Designing a minibinder against a bacterial ACB domain-containing protein

The surface this binder covers is part helix and part loop. One target loop presents two phenylalanines with a threonine and an aspartate between them, and the neighbouring helices offer a mix of polar and hydrophobic side chains. The target is a bacterial ACB domain-containing protein, and the binder is a 91-residue minibinder.

Target sequence: MSDLKKKFEAASASVLKAKKDPGNDMKLKLYAHYKQATEGDVKGDKPGFTDFVNRAKYEAWGKLKGMGPDDAMTAYVKLADRVTRED

Starting binder: LKFKPGITEDELIEMLRNDKELKKIFRKEFKKAGYSDEQIEKAFEDALELFRKDVKIPIEKFKNGEINEKQANKILEIFKKQMPRLKYILQ

In silico complex, binder last:
Amino acid sequence: MSDLKKKFEAASASVLKAKKDPGNDMKLKLYAHYKQATEGDVKGDKPGFTDFVNRAKYEAWGKLKGMGPDDAMTAYVKLADRVTRED
Amino acid sequence: LKFKPGITEDELIEMLRNDKELKKIFRKEFKKAGYSDEQIEKAFEDALELFRKDVKIPIEKFKNGEINEKQANKILEIFKKQMPRLKYILQ
């Protein structure tokens, strides 16, 4: 396991333990970078308009299309550091 | 809480803000996750703001006859059920 992947997994664990809610924008950014890092480009059809939470997730993940896994992990770690430092 | 003919975006958001059952469920779920009361109030307003653009869609569909009042109220109930799940975005 690479040092970056170890940092990424540790950052994910820290985000889940953070007590302060960073807001929906930051949560969607964290989700999107996690999905891009672990699953690559956005998959599936855009959810219907009544499926509000999944539409927001789909759109956030789709904005990262083409980002490589290492770049996504690096961005995730940086975002996670902001969330946990402010906690 | 009921979707009514002529309802505006602002009125719909205000109905959600004042829905006591929705707030009770939202608070219960966020308290389980360790949120303080102040954090929960902020998270609830943040959820309403995230939702604001999307509520225009059912309003326009109702106004133009694409959906009826029963269908619009069903969509509103779906929205209300999704709001507490915002704590799980990261999961």
């Amino acid at each position: 396991m690479s040092d970056l992947k170890k940092k990424f997994e540790a950052a994910s664990a820290s985000v889940l333990k953070a007590k302060k809610d960073p807001g929906n924008d930051m949560k969607l950014k964290l989700y999107a970078h996690y999905k891009q890092a672990t699953e690559g480009d956005v998959k599936g059809d855009k959810p219907g308009f009544t499926d509000f939470v999944n539409r927001a997730k789909y759109e956030a993940w789709g904005k990262l299309k083409g980002m490589g896994p290492d770049d996504a992990m690096t961005a995730y770690v940086k975002l996670a550091d902001r969330v946990t430092r402010e906690d | 809480l009921k979707f009514k003919p002529g309802i505006t975006e602002d009125e719909l958001i205000e109905m959600l803000r004042n829905d006591k059952e929705l707030k009770k469920i939202f608070r219960k779920e966020f308290k389980k996750a360790g949120y303080s009361d102040e954090q929960i109030e902020k998270a609830f307003e943040d959820a309403l703001e995230l939702f604001r653009k999307d509520v225009k869609i059912p309003i326009e569909k109702f106004k133009n006859g694409e959906i009826n009042e029963k269908q619009a109220n069903k969509i509103l109930e779906i929205f209300k059920k999704q709001m507490p799940r915002l704590k799980y975005i990261l999961q």

All structures and binding changes here come from a model's predictions, and none is measured. Each step mutates the running best, which at first is the starting binder.

1. Binder Q82, in helix 4, hydrogen bonds to the backbone of target T50, F52 and V53 and rests against D51 and F52. Is Q82→F an upgrade over the running best? No, it is a predicted downgrade, and Q82 stays. The binder can no longer be placed reliably on the target. A plausible reason is that a phenyl ring has no hydrogen bonds to offer that backbone.

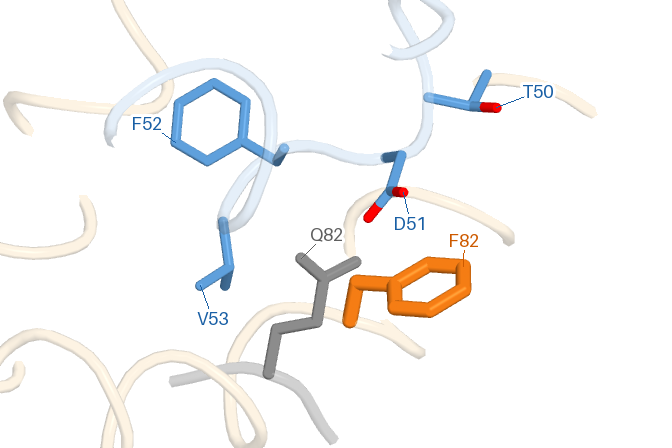
Q82→F beside target T50, D51, F52 and V53, with the old side chain gray, the new one orange and the target's residues blue. Dashes in these pictures mark polar contacts in a single prediction; a bond that most other predictions lack is treated as absent in the text.

2. Binder D54, in helix 3, only grazes target F52. Does D54→S improve, impair or maintain binding? The model expects it to improve, and this becomes the running best. Serine settles against F52, which gains contact with binder F79 and loses it with binder F51 and L86. Removing a negative charge from beside a hydrophobic ring probably makes the patch easier to bury.

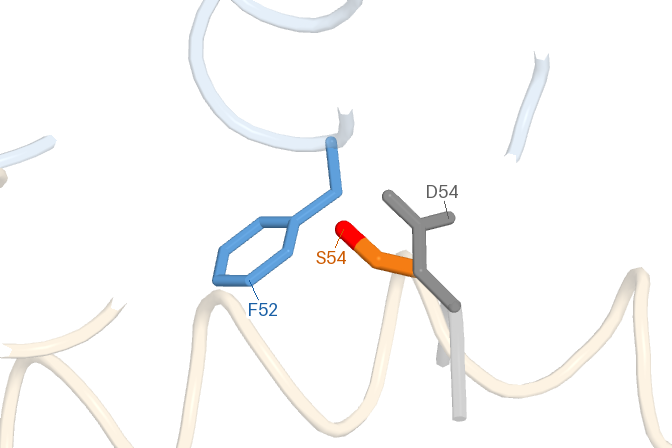
D54→S beside target F52.

3. Binder D46, in helix 3, lies against target G23 and N24 and hydrogen bonds to both the backbone and side chain of N24. Does D46→G weaken or strengthen binding? It greatly weakens predicted binding, so D46 stays. Glycine manages only a backbone hydrogen bond to N24, and binder L86 loses touch with that residue too. The aspartate appears to secure this edge of the interface in the current design.

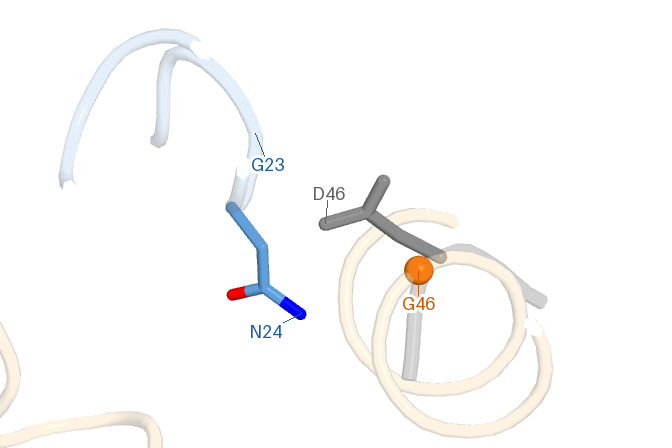
D46→G beside target G23 and N24.

4. Binder L86, in helix 4, touches target N24 and V53, and its backbone hydrogen bonds to K27. Is binding gained or reduced with L86→Y? It is sharply reduced in the prediction, and the mutation is dropped. Tyrosine keeps those contacts and reaches target F52, but binder L50 leaves F52 and binder Q82 loses its bond to the V53 backbone. In these surroundings, the larger ring may displace its neighbours.

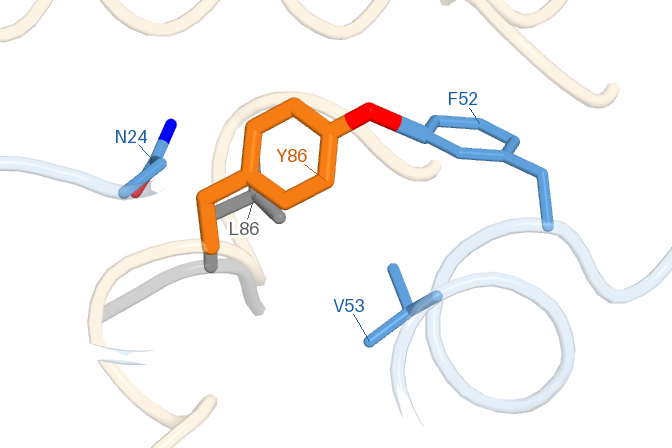
L86→Y among target N24, F52 and V53.

5. Binder S54 and K61, both in helix 3, rest on target F52 and F49 respectively. Would S54→P + K61→M hurt how this binder sticks? No, no real effect is predicted, and the running best stands. Each new residue keeps its predecessor's partner, and binder F51 regains F52. Although the mutations are not tested separately, the result fits the idea that position 54 benefits more from losing its charge than from gaining a hydroxyl.

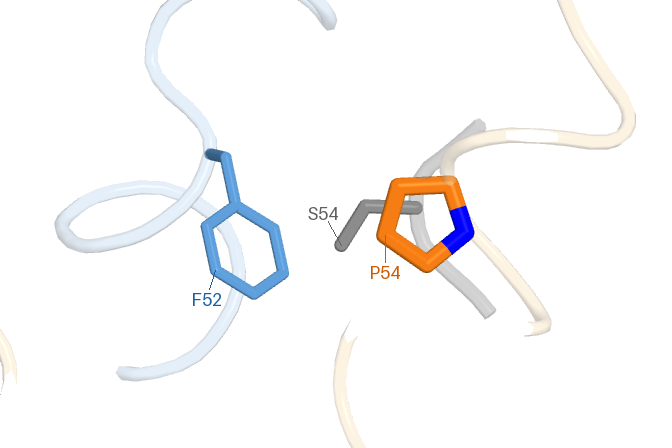
S54→P beside target F52.

6. Binder F51, in helix 3, now has no consistent contact with the target. Would F51→L be expected to raise or lower binding? Raise it, most likely, and L51 joins S54 in the running best. Leucine meets target F52, as binder L86 does once more, while binder F79 leaves target F49. A smaller hydrophobic side chain seems to let the binder fit more closely around F52.

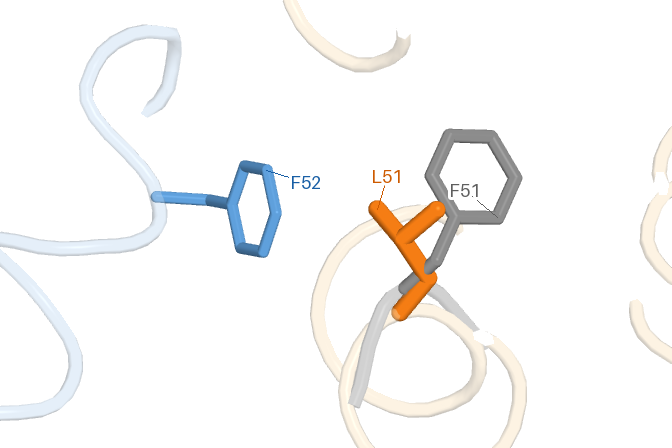
F51→L beside target F52.

7. In helix 4, binder F79 touches target T50 and F52, while binder Q82 hydrogen bonds to their backbone. Is F79→L + Q82→L an upgrade? No, it is a large predicted downgrade, and neither mutation is kept. The model finds no dependable arrangement for the complex. As in step 1, losing the amide at position 82 is a likely cause, though its share cannot be separated from that of F79→L.

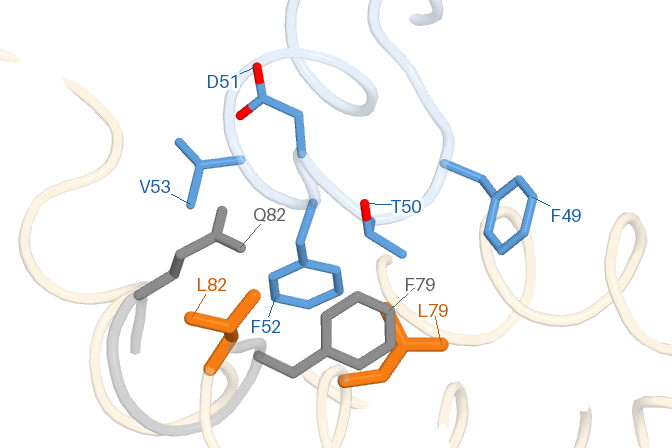
F79→L + Q82→L along target F49, T50, D51, F52 and V53.

8. With L51 now in place, binder D46 still touches target G23 and hydrogen bonds to N24. Does D46→G improve, impair or maintain binding here? It is expected to impair it, and D46 remains. Again glycine offers only a backbone bond to N24, while binder L50 trades target N24 for A56. The aspartate's hydrogen bonds apparently still matter.

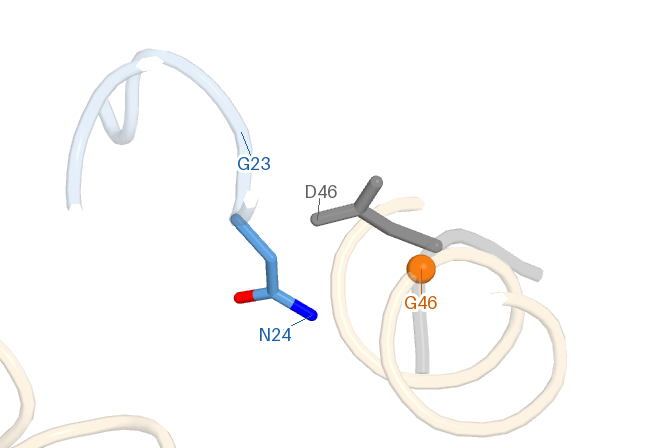
D46→G with target G23 and N24.

9. Binder L86 now sits against target F52 and V53, its backbone still bonded to K27. Does L86→F weaken or strengthen binding? It weakens it in the model, so leucine stays. Phenylalanine preserves these contacts and adds target N24, so the contacts alone do not explain the loss. Perhaps a ring with no polar group is a poor neighbour for that asparagine.

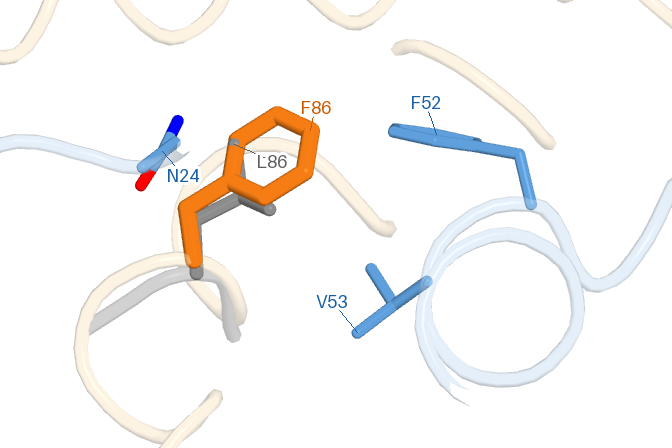
L86→F among target N24, F52 and V53.

10. Binder I57, in helix 3, leans on target F49, and binder L86 on target F52 and V53. Is binding gained or reduced with I57→F + L86→Q? Neither: predicted binding is about the same, and the pair is set aside. F57 keeps F49, while Q86 exchanges the hydrophobic contacts for a hydrogen bond to target N24. Binder K53 gains a salt bridge to target E59, but binder D46 now holds N24 only through its own backbone. These gains and losses may cancel.

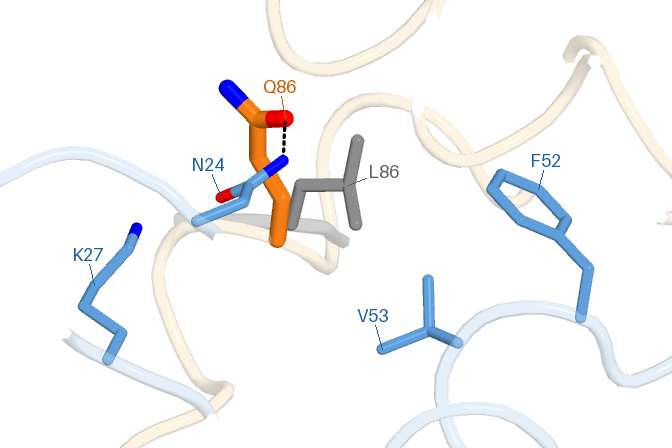
L86→Q among target N24, K27, F52 and V53.

11. Binder L90, in the loop after helix 4, touches target K27 and L30. Would L90→Y hurt binding? No, the model expects little effect, and L90 stays. Tyrosine additionally reaches target V15 and Y31, while binder Y35 loses a hydrogen bond to target D21. Covering more of the rim need not improve predicted binding.

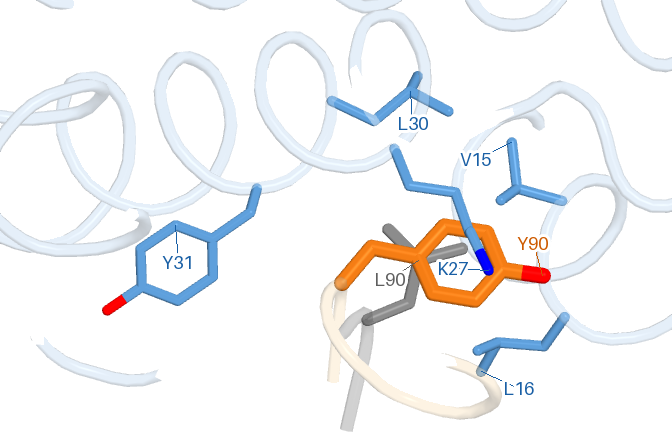
L90→Y among target V15, L16, K27, L30 and Y31.

12. Binder L86 still rests on target F52 and V53. Relative to the running best, would L86→Y be expected to raise or lower binding? Raise it, most likely, and Y86 is carried forward. It hydrogen bonds to target N24 and K27 and lies against N24 and V53. Nearby, binder K42 replaces Y35 against target D21, while binder D46 loses its bond to the N24 backbone and sits close to the like charge of D21. The only sequence difference from step 4 is F51→L, so the smaller residue there probably allows a fit that accommodates tyrosine. Comparison with step 9 suggests that the hydroxyl matters too.

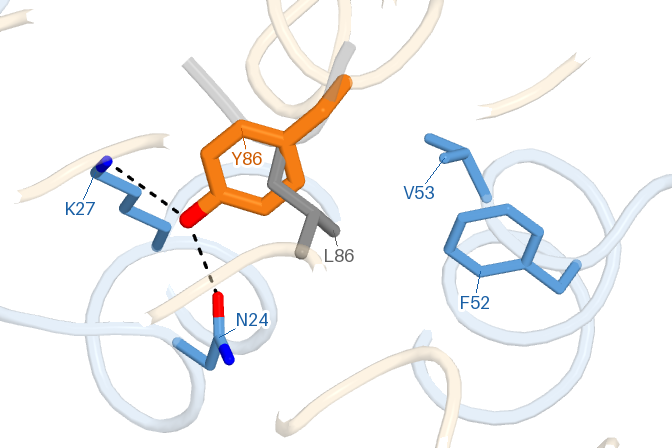
L86→Y among target N24, K27, F52 and V53.

13. Binder R85, in helix 4, just brushes target D51 and V53. Is R85→A an upgrade? No, it is predicted to be a sideways move, and R85 stays. Alanine retains only a faint contact with V53, and the long side chain seems to contribute little in this design.

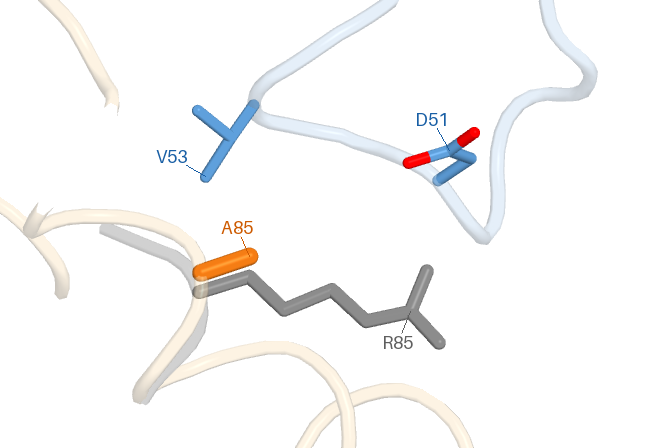
R85→A beside target D51 and V53.

14. Binder L51 sits against target F52. Does L51→W improve, impair or maintain binding? It is expected to impair it severely, and leucine is retained. Tryptophan still touches F52, so the problem is probably bulk. Both aromatic residues seen at this position fare worse than leucine, which suggests limited room.

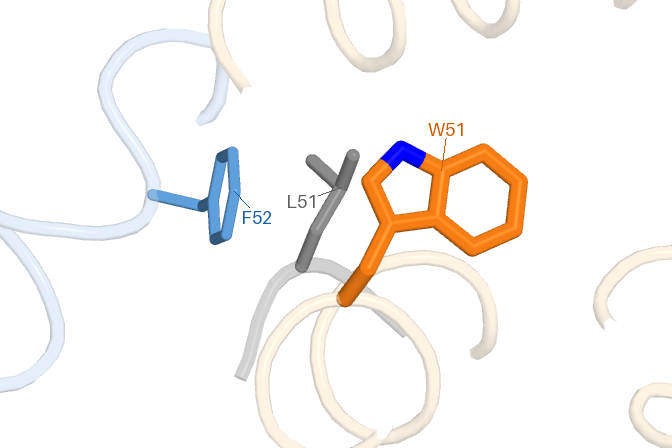
L51→W beside target F52.

15. Binder D46 now lies near target D21 and bonds to N24 through its own backbone, while binder P58, also in helix 3, touches target F49. Does D46→G + P58→L weaken or strengthen binding? It strengthens predicted binding, and both mutations enter the running best. Glycine keeps the backbone bond without the repulsive charge. L58 hardly reaches F49, but binder S54 and K61 now do, and binder R85 forms a salt bridge with target D51. With Y86 holding N24, the aspartate may have become dispensable, and replacing proline may relax the helix. Neither mutation can be credited alone.

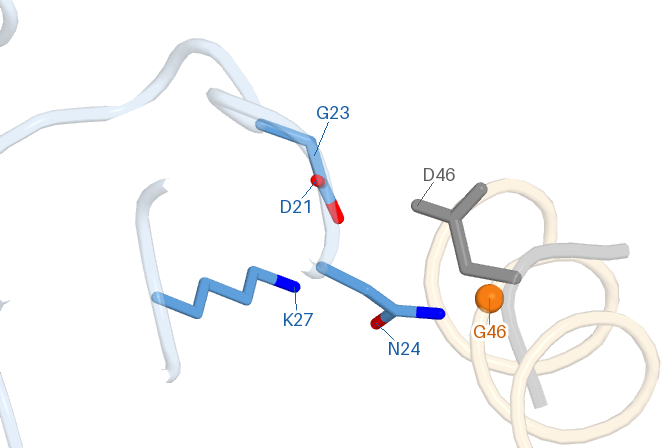
D46→G among target D21, G23, N24 and K27.

16. Binder L50, in helix 3, nestles against target F52, V53 and A56. Is binding gained or reduced with L50→V? It is reduced, according to the model, and L50 stays. Valine touches target N24 and F52 but loses V53 and A56. It is probably too short to span that hydrophobic patch, and its branching suits a helix less well.

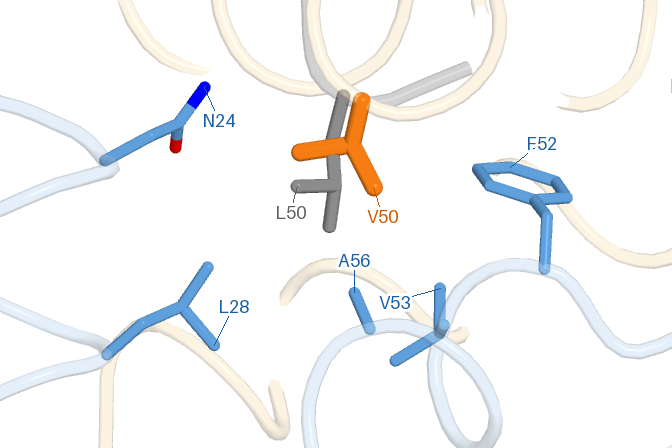
L50→V among target N24, L28, F52, V53 and A56.

17. Binder F79 now touches target F49 and T50, and binder Q82 rests on target F52. Would F79→I + Q82→N hurt how this binder sticks? No, no real effect is predicted, and the running best is unchanged. Isoleucine meets T50 and F52, and asparagine hydrogen bonds to the T50 backbone. Unlike the pair in step 7, this one keeps an amide beside the target loop, which may be why it is tolerated.

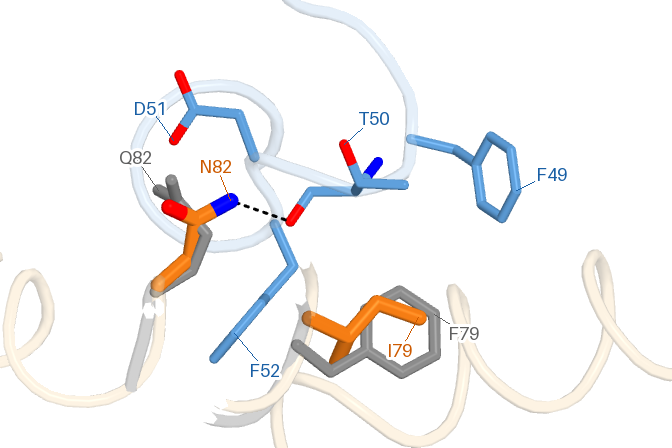
F79→I + Q82→N along target F49, T50, D51 and F52.

The best design overall is that of step 15, carrying D46→G + F51→L + D54→S + P58→L + L86→Y. Its predicted binding is far better than that of the starting binder, and its interface is modelled with confidence.

Final binder: LKFKPGITEDELIEMLRNDKELKKIFRKEFKKAGYSDEQIEKAFEGALELLRKSVKILIEKFKNGEINEKQANKILEIFKKQMPRYKYILQ

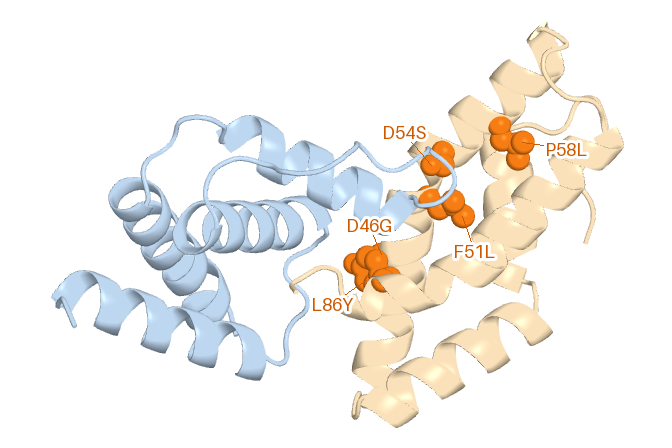
The whole final complex, with the target pale blue, the binder pale orange and the side chains that differ from the start as orange spheres.

What, then, does this target want? The predictions favor a close, largely hydrophobic fit around its two loop phenylalanines. Binder L50, L51, Q82 and M83 surround target F52, while binder S54, I57, K61, I75 and F79 cover target F49. Leucine is favored at binder positions 50 and 51, a small uncharged residue at 54, and an amide at 82, within reach of the loop's backbone.

Around target N24 and K27, the predictions favor hydrogen bonding from a tyrosine at binder position 86, provided that leucine occupies 51. Binder I89 and L90 extend the interface over target K27, L28 and L30. At binder position 46, aspartate is favored while its side chain holds N24, and glycine does well only in the company of Y86 and L58.

The predictions argue against aromatic bulk at binder position 51, shortening 50 to valine, a negative charge at 54, a purely hydrophobic residue at 82 and phenylalanine at 86. They also favor retesting a mutation once the interface around it has changed, since the same side chain can hurt in one design and help in another.